How does an antibody grip a surface where greasy side chains lie among amides and charges? That was the problem posed by this site on a bacterial DUF6883 domain-containing protein, since covering the nonpolar parts also takes water from polar neighbours, which then need new partners. Every structure and outcome here came from computation, and none from measurement.

The target sequence was: MLLENANKAIIDIRKLRDYCLSKSHPRGKHKANVFEKVINLEAKDANKLKVLLYKAVNNSDAKFLTKDNFGSRYQIDFQIENNNKIATIRSLWIVRNEDGIPRLITCYVL

The starting antibody Fv was: VH: EVQLVQSGAEVKKPGASVKVSCKASGYTFTSYQLYWVRQAPGQGLEWIGEILIQKDITNFNEKFKSRATLTVDTSTSTAYLELSSLRSEDTAVYYCARPREEYYWGQGTLVTVSS VL: DIQMTQSPSSLSASVGDRVTITCKASQNVGNYLAWFQQKPGKAPKGLIRSVSTLLSGVPSRFSGSGSGTDFTLTISSLQPEDFATYYCQQHNLQTWTFGQGTKVEIK

Predicted structure:
């Protein structure tokens, strides 16, 4: 299914720069190492990854995972190419009950 | 009802530019992306690019990236494709389309490039 | 670039026949595969998205299947209005590529 309000999706750049792509973050460093090794994306590429995630949330089917008091959680997997390397990225989203707007939880290379 | 209405046919000389319009109605224009596709006479469909209107993000087929420009005017709910440095192989019907759950297509705009 | 190759390029079939059109991607496109129908002089019409999800208003005789690189559109019982050209389309890698088309002619 395609997410409603995908055009209004919210991505906090700090989740990308300071977590998913941060090789110094205690819990995010393993994601960051894989992003760099597999697809050559690093913390300086956070804006590039944000643009790719905006394209993905608008153009890709979402898989429903769970629902709770805060909202419904979805998975979107999509492929990208960077520097002649191809990877599949899993992104996790929450659609908040209060406004129905998708918000990026996290992403990582599969 | 969703409608995409395109500008009329155009005849151009090699080296010129063309600007095709696509006026949307029946939905919130900024809530969806638009993409552009062309079809040369007797040939298949070829994707040119897309625009994510709310975020102002464009994405192009590499073949067209240096010559194509996608813009919008949100006040008139109109998207534009401009293709520069035209040559005879650019002769085609140009379509705008709104993808996602359902696909809505404009009626097409014939662009003929001839000397 | 991902290339999409359809087979056959054209076919002739009788009303009531089962018609199968295949689409092969040059690399894995996941489930990001759609099918379109186009009649002469008309804009394309969406049939199927996400490999097998039938779009609104599309007759149930149309179905899609496959995964990865190999995909199939099936018309279980061909009708006179199914005379058209059919295109597969992928949107993996955030690029959009169409197959070359398959022309279905009714005998």
């Amino acid at each position: 299914m395609l997410l409603e309000n995908a055009n209004k999706a919210i991505i906090d750049i700090r989740k990308l720069r300071d977590y998913c792509l941060s090789k110094s973050h205690p819990r995010g460093k393993h994601k960051a190492n894989v992003f760099e090794k597999v697809i050559n994306l690093e913390a300086k590429d956070a804006n590039k990854l944000k643009v790719l995630l905006y394209k993905a949330v608008n153009n890709s089917d979402a898989k429903f995972l769970t629902k709770d008091n805060f909202g419904s959680r979805y998975q979107i997997d999509f492929q990208i190419e960077n520097n002649n390397k191809i990877a599949t990225i899993r992104s996790l989203w929450i659609v908040r009950n209060e406004d129905g707007i998708p918000r990026l939880i996290t992403c990582y290379v599969l | 009802e969703v409608q995409l209405v395109q500008s009329g046919a155009e005849v151009k000389k090699p080296g010129a530019s063309v600007k095709v319009s696509c006026k949307a109605s029946g939905y919130t224009f900024t809530s969806y992306q638009l993409y552009w596709v062309r079809q040369a006479p007797g040939q298949g469909l070829e994707w040119i690019g897309e625009i994510l209107i709310q975020k102002d993000i464009t994405n192009f087929n590499e073949k067209f990236k240096s010559r194509a420009t996608l813009t919008v005017d949100t006040s008139t709910s109109t998207a534009y494709l401009e293709l520069s440095s035209l040559r005879s192989e650019d002769t085609a019907v140009y379509y705008c389309a709104r993808p996602r759950e359902e696909y809505y297509w404009g009626q097409g705009t014939l662009v003929t490039v001839s000397s | 670039d991902i290339q999409m190759t359809q087979s056959p390029s054209s076919l002739s079939a009788s009303v009531g026949d089962r018609v199968t059109i295949t689409c092969k991607a040059s690399q894995n496109v996941g489930n990001y595969l759609a099918w379109f129908q186009q009649k002469p002089g008309k804009a394309p019409k969406g049939l199927i998205r996400s490999v097998s999800t039938l779009l609104s208003g599309v007759p149930s005789r149309f179905s899609g299947s496959g995964s990865g690189t190999d995909f199939t559109l099936t018309i279980s019982s061909l009708q006179p209005e199914d005379f058209a050209t059919y295109y597969c389309q992928q949107h993996n890698l955030q690029t959009w590529t169409f197959g070359q088309g398959t022309k279905v002619e009714i005998k």

I'll number sequentially along each chain, calling antibody residues heavy or light. Each variant was made from, and compared with, the best so far, the working design.

The first variant had histidine in place of heavy Ser31, which grazed target Asn7, aspartate in place of light Asn92, which hydrogen-bonded to target Gln79, and asparagine in place of light Leu93, which lay against target Gln79 and Ile80. With these changes, predicted binding was reduced. His31 met target Asn7 and Asn93 bonded to the target's helix backbone, but Asp92 lost contact. Uncovering target Gln79 may have outweighed the gains.

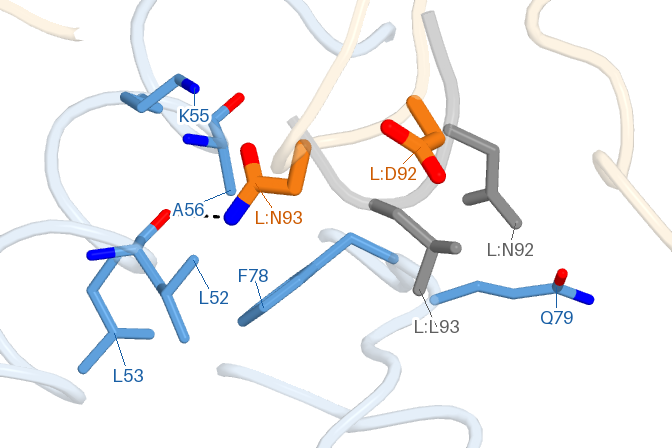
Aspartate and asparagine in place of light Asn92 and Leu93, old side chains gray and new orange, with target residues including Leu52, Ala56 and Gln79 in blue. Dashes in these pictures mark polar contacts in a single prediction; the text goes by what most predictions agree on, which may be fewer bonds.

Next came tyrosine in place of heavy Thr30, which brushed target Asn7, and methionine in place of heavy Ile57, which covered target Val51 and Tyr54. Predicted affinity decreased sharply. Tyr30 found no steady partner, and Met57 kept only target Val51. Perhaps branched isoleucine fitted this helix better than a flexible chain.

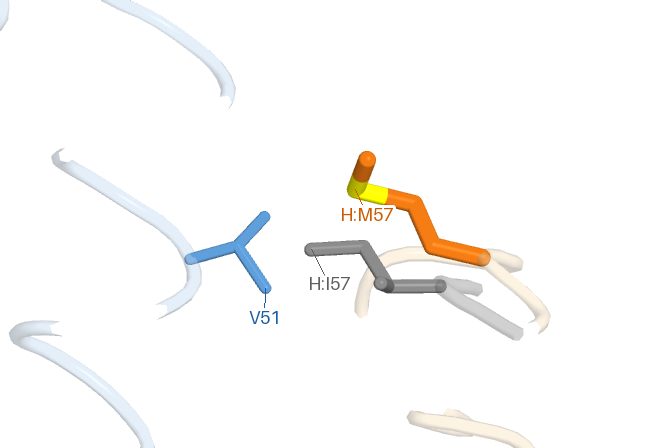
Methionine in place of heavy Ile57, beside target Val51.

Another variant put glutamate in place of heavy Leu52, which rested on target Tyr54 and Lys55, and isoleucine in place of light Leu93, beside target Gln79 and Ile80. The model said this weakened the interface. Glu52 hydrogen-bonded to target Tyr54 but left Lys55, while Ile93 reached the target helix. Partly burying a carboxylate may have cost more than the bond repaid.

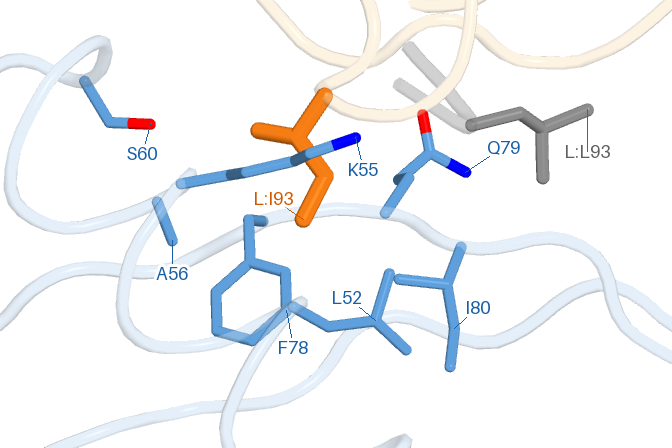
Isoleucine in place of light Leu93, among target Leu52, Lys55, Ala56, Phe78 and Ile80.

In CDR-H2, aspartate went in place of heavy Lys55, which touched target Tyr54 and bonded to the Ala9 backbone, and phenylalanine in place of heavy Ile57, over target Val51 and Tyr54. For this binder, the pair greatly hindered predicted binding. No reliable pose emerged, so charge reversal and crowding were only possible explanations.

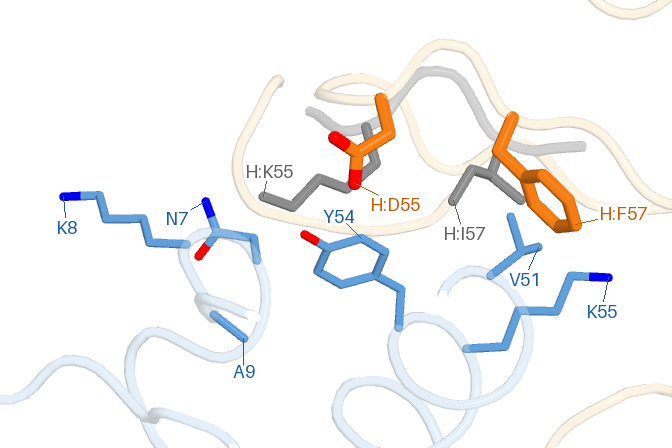
Aspartate and phenylalanine in place of heavy Lys55 and Ile57, overlaid on the earlier pose near target Ala9, Val51 and Tyr54.

Then came leucine in place of heavy Thr30, proline in place of heavy Leu52 and asparagine in place of heavy Thr58. The threonines had skimmed target Asn7 and Lys55 respectively, while Leu52 sat on target Tyr54 and Lys55. This variant was predicted to bind far worse. Its placement was uncertain, though proline could have distorted CDR-H2.

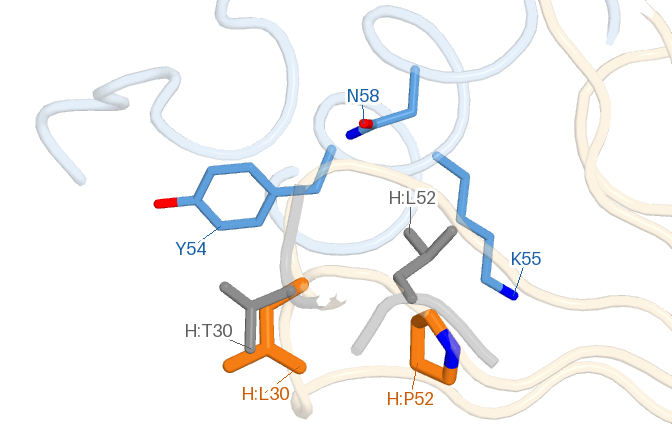
Proline and leucine in place of heavy Leu52 and Thr30, overlaid on the earlier pose with target Tyr54, Lys55 and Asn58.

Valine in place of heavy Ile57, over target Val51 and Tyr54, was paired with tyrosine in place of light Gln94, against target Leu52 and Lys55. With both applied, expected binding was reduced. Val57 made no steady contact, and Tyr94 retained only target Leu52. Valine, one carbon smaller, probably fell short of the helix.

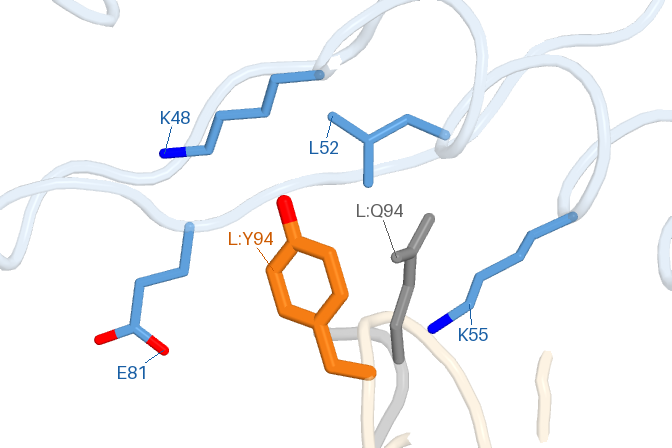
Tyrosine in place of light Gln94, near target Leu52, Lys55 and Glu81.

The next variant had lysine in place of heavy Glu101, which touched target Leu2 from CDR-H3, and leucine in place of light Gly30, which had no steady partner. Predicted affinity increased, and both changes entered the working design. Lys101 formed a salt bridge with target Glu4, and Leu30 settled against target Gln79. Turning a like charge into an opposite one plausibly helped, though the added packing could also have contributed.

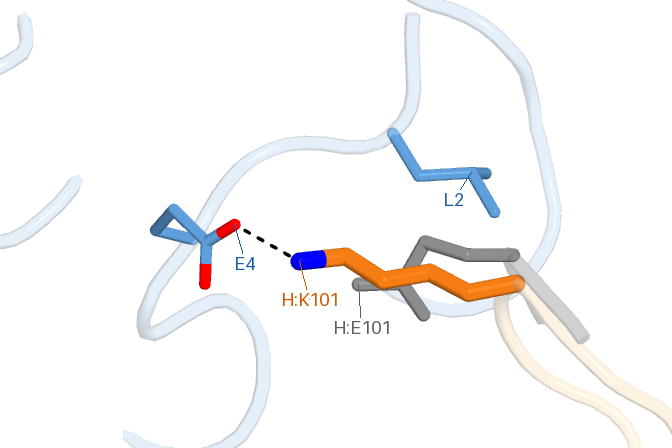
Lysine in place of heavy Glu101, with target Leu2 and Glu4.

The light chain then took glycine in place of framework Arg49, threonine in place of Ser50 and leucine in place of Asn92. The first two had held target Asp61 by a salt bridge and a hydrogen bond, and the third had bonded to target Gln79. The model said the interface weakened severely, and offered no trustworthy pose. Disturbing several polar pairings together was a plausible cause.

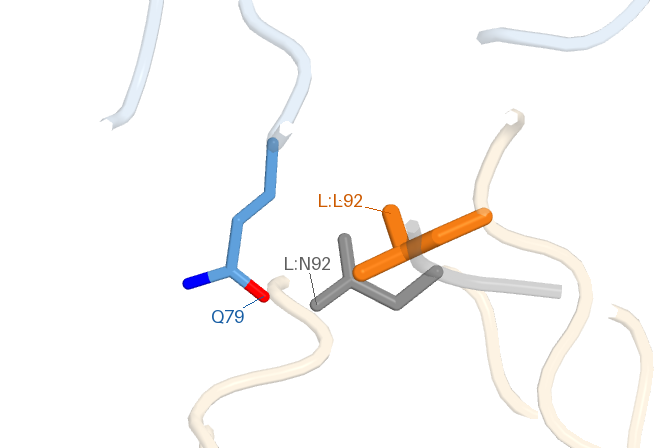
Leucine in place of light Asn92, beside target Gln79.

Back in CDR-H2, phenylalanine went in place of heavy Leu52, now against target Lys55 and Asn58, and glutamate in place of heavy Gln54, against target Asn7. These changes helped predicted binding, and both were carried forward. Phe52 spanned target Tyr54, Lys55, Asn58 and Asn59, while Glu54 hydrogen-bonded to target Asn7. The ring's broader coverage, the new bond, or both could have been responsible.

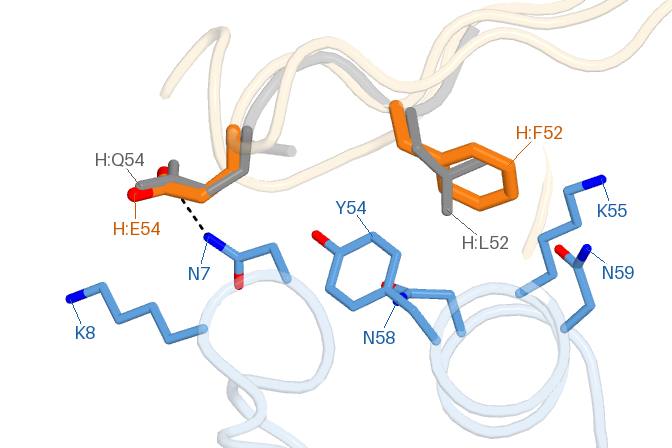
Phenylalanine and glutamate in place of heavy Leu52 and Gln54, with target Asn7, Tyr54, Lys55, Asn58 and Asn59.

Glutamate in place of that helix-spanning heavy Phe52 came next, with histidine in place of heavy Arg100 and aspartate in place of light Leu30. Arg100 had touched target Leu2 and bonded to the backbone of Leu3 and Asn58, while Leu30 had touched target Gln79. The variant was predicted to bind far worse. There was no dependable pose to read, but a charge may again have suited heavy 52 poorly.

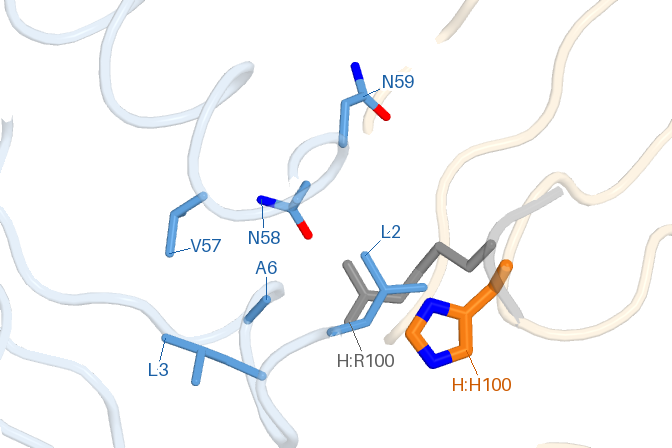
Histidine in place of heavy Arg100, overlaid on the earlier pose near target Leu2, Leu3 and Asn58.

CDR-L3 received asparagine in place of light His91, which bonded to the target Asn59 backbone, and proline in place of light Leu93, which lay on target Gln79, Ile80 and Ile86. With these applied, predicted binding was roughly maintained, and the working design stayed unchanged. Asn91 lost contact, while Pro93 met target Lys55, Ala56 and Phe78. New packing may have offset lost hydrogen bonds.

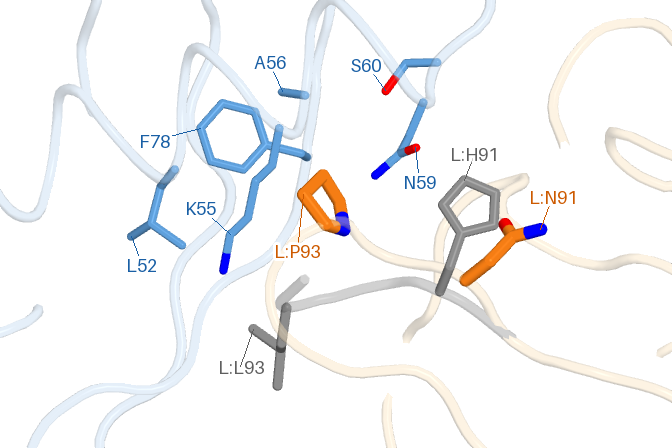
Asparagine and proline in place of light His91 and Leu93, near target Lys55, Ala56, Asn59 and Phe78.

Another variant combined leucine in place of heavy Phe52, on the target helix, glycine in place of heavy Arg100, with its bonds to the target backbone, and leucine in place of light Trp96, against target Asn59. Computed affinity fell steeply. Leu52 kept only target Tyr54 and Lys55, Gly100 scarcely reached target Leu2, and Leu96 lost contact. Shrinking all three probably left target Asn58 and Asn59 poorly covered.

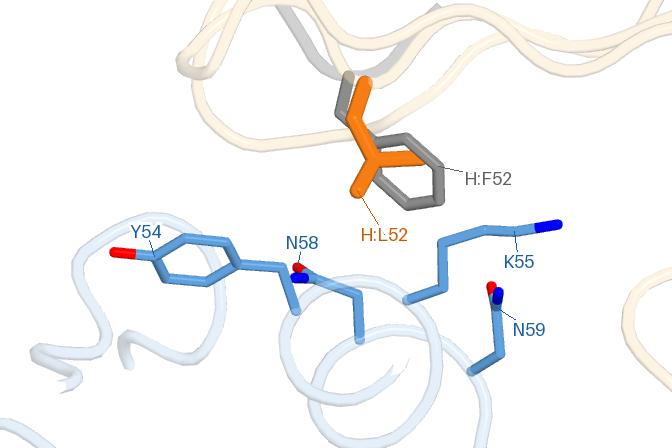
Leucine in place of heavy Phe52, with target Tyr54, Lys55, Asn58 and Asn59.

Then glycine went in place of heavy Ser31, at the edge of target Asn7, and phenylalanine in place of heavy Lys55, against target Tyr54. The model said this weakened the interface. Gly31 still grazed target Asn7, and Phe55 touched target Lys8 and Tyr54. These local contacts did not explain the decline, although packing against target Leu2 was lost elsewhere.

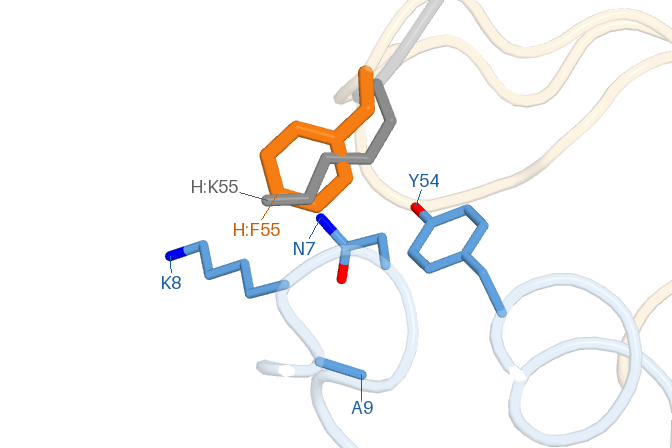
Phenylalanine in place of heavy Lys55, near target Lys8 and Tyr54.

Tyrosine in place of heavy Asn59 came with arginine in place of light Gln94 and asparagine in place of light Trp96. The old residues had, respectively, bonded to target Lys55, bonded to the target Leu52 backbone and leaned on target Asn59. For this binder, the combination hindered predicted binding. Tyr59 bonded to the target Val51 backbone and Arg94 still touched target Leu52, but Asn96 only brushed target Lys55. Exposing target Asn59 may again have mattered.

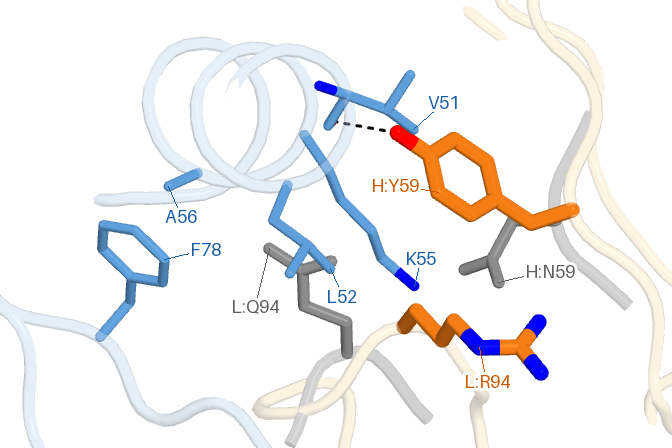
Arginine in place of light Gln94 and tyrosine in place of heavy Asn59, with target Val51, Leu52 and Lys55.

Leucine in place of heavy Arg100, which bonded to the backbone of target Leu3 and Asn58, was joined by aspartate in place of light Leu30, on target Gln79, and lysine in place of light Tyr32, which touched target Ser60 and bonded to the Asp77 backbone. This variant was predicted to bind better and became the working design. Leu100 covered target Asn59, Lys32 kept target Ser60, Asp30 hardly reached target Asp77, and light Asn31 gained a bond to target Asp61. The new packing and bond may have outweighed the losses, though no single change could be credited.

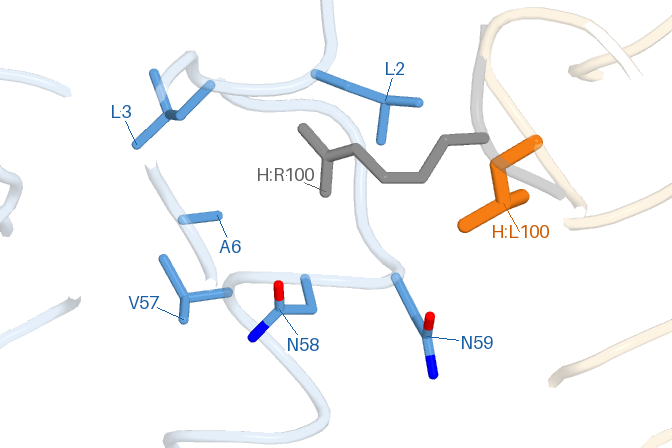
Leucine in place of heavy Arg100, near target Leu2, Leu3, Asn58 and Asn59.

That was the best design overall, with a confidently modelled interface and far better predicted binding than the start. It carried heavy Phe52, Glu54, Leu100 and Lys101, with light Asp30 and Lys32.

Its sequence was: VH: EVQLVQSGAEVKKPGASVKVSCKASGYTFTSYQLYWVRQAPGQGLEWIGEIFIEKDITNFNEKFKSRATLTVDTSTSTAYLELSSLRSEDTAVYYCARPLKEYYWGQGTLVTVSS VL: DIQMTQSPSSLSASVGDRVTITCKASQNVDNKLAWFQQKPGKAPKGLIRSVSTLLSGVPSRFSGSGSGTDFTLTISSLQPEDFATYYCQQHNLQTWTFGQGTKVEIK

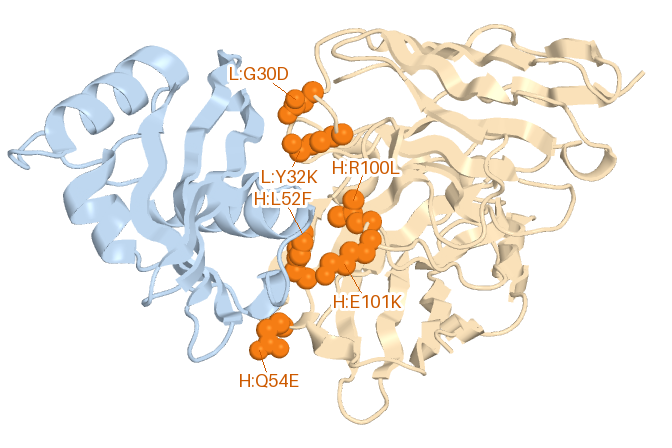
The whole final complex, target pale blue and binder pale orange, with side chains that differ from the start as orange spheres.

So what did this target want? Because changes came in groups, the preferences are inferences. The predictions favored broad nonpolar cover over the target helix from Tyr54 to Asn59, with an aromatic ring at heavy 52, isoleucine at heavy 57, leucine at heavy 100 and tryptophan retained at light 96. Around that cover, they favored complementary polar partners: a positive charge at heavy 101 for target Glu4, light Arg49, Ser50 and Asn31 for target Asp61, and amides at light 92 and 94 for target Gln79 and the Leu52 backbone.

They disfavored variants with glutamate or proline at heavy 52, replacements for heavy Lys55 or Ile57, or thinner cover over target Asn59. Nor was an extra salt bridge enough on its own: heavy Glu50 repeatedly gained one with target Lys55 in variants predicted to bind worse.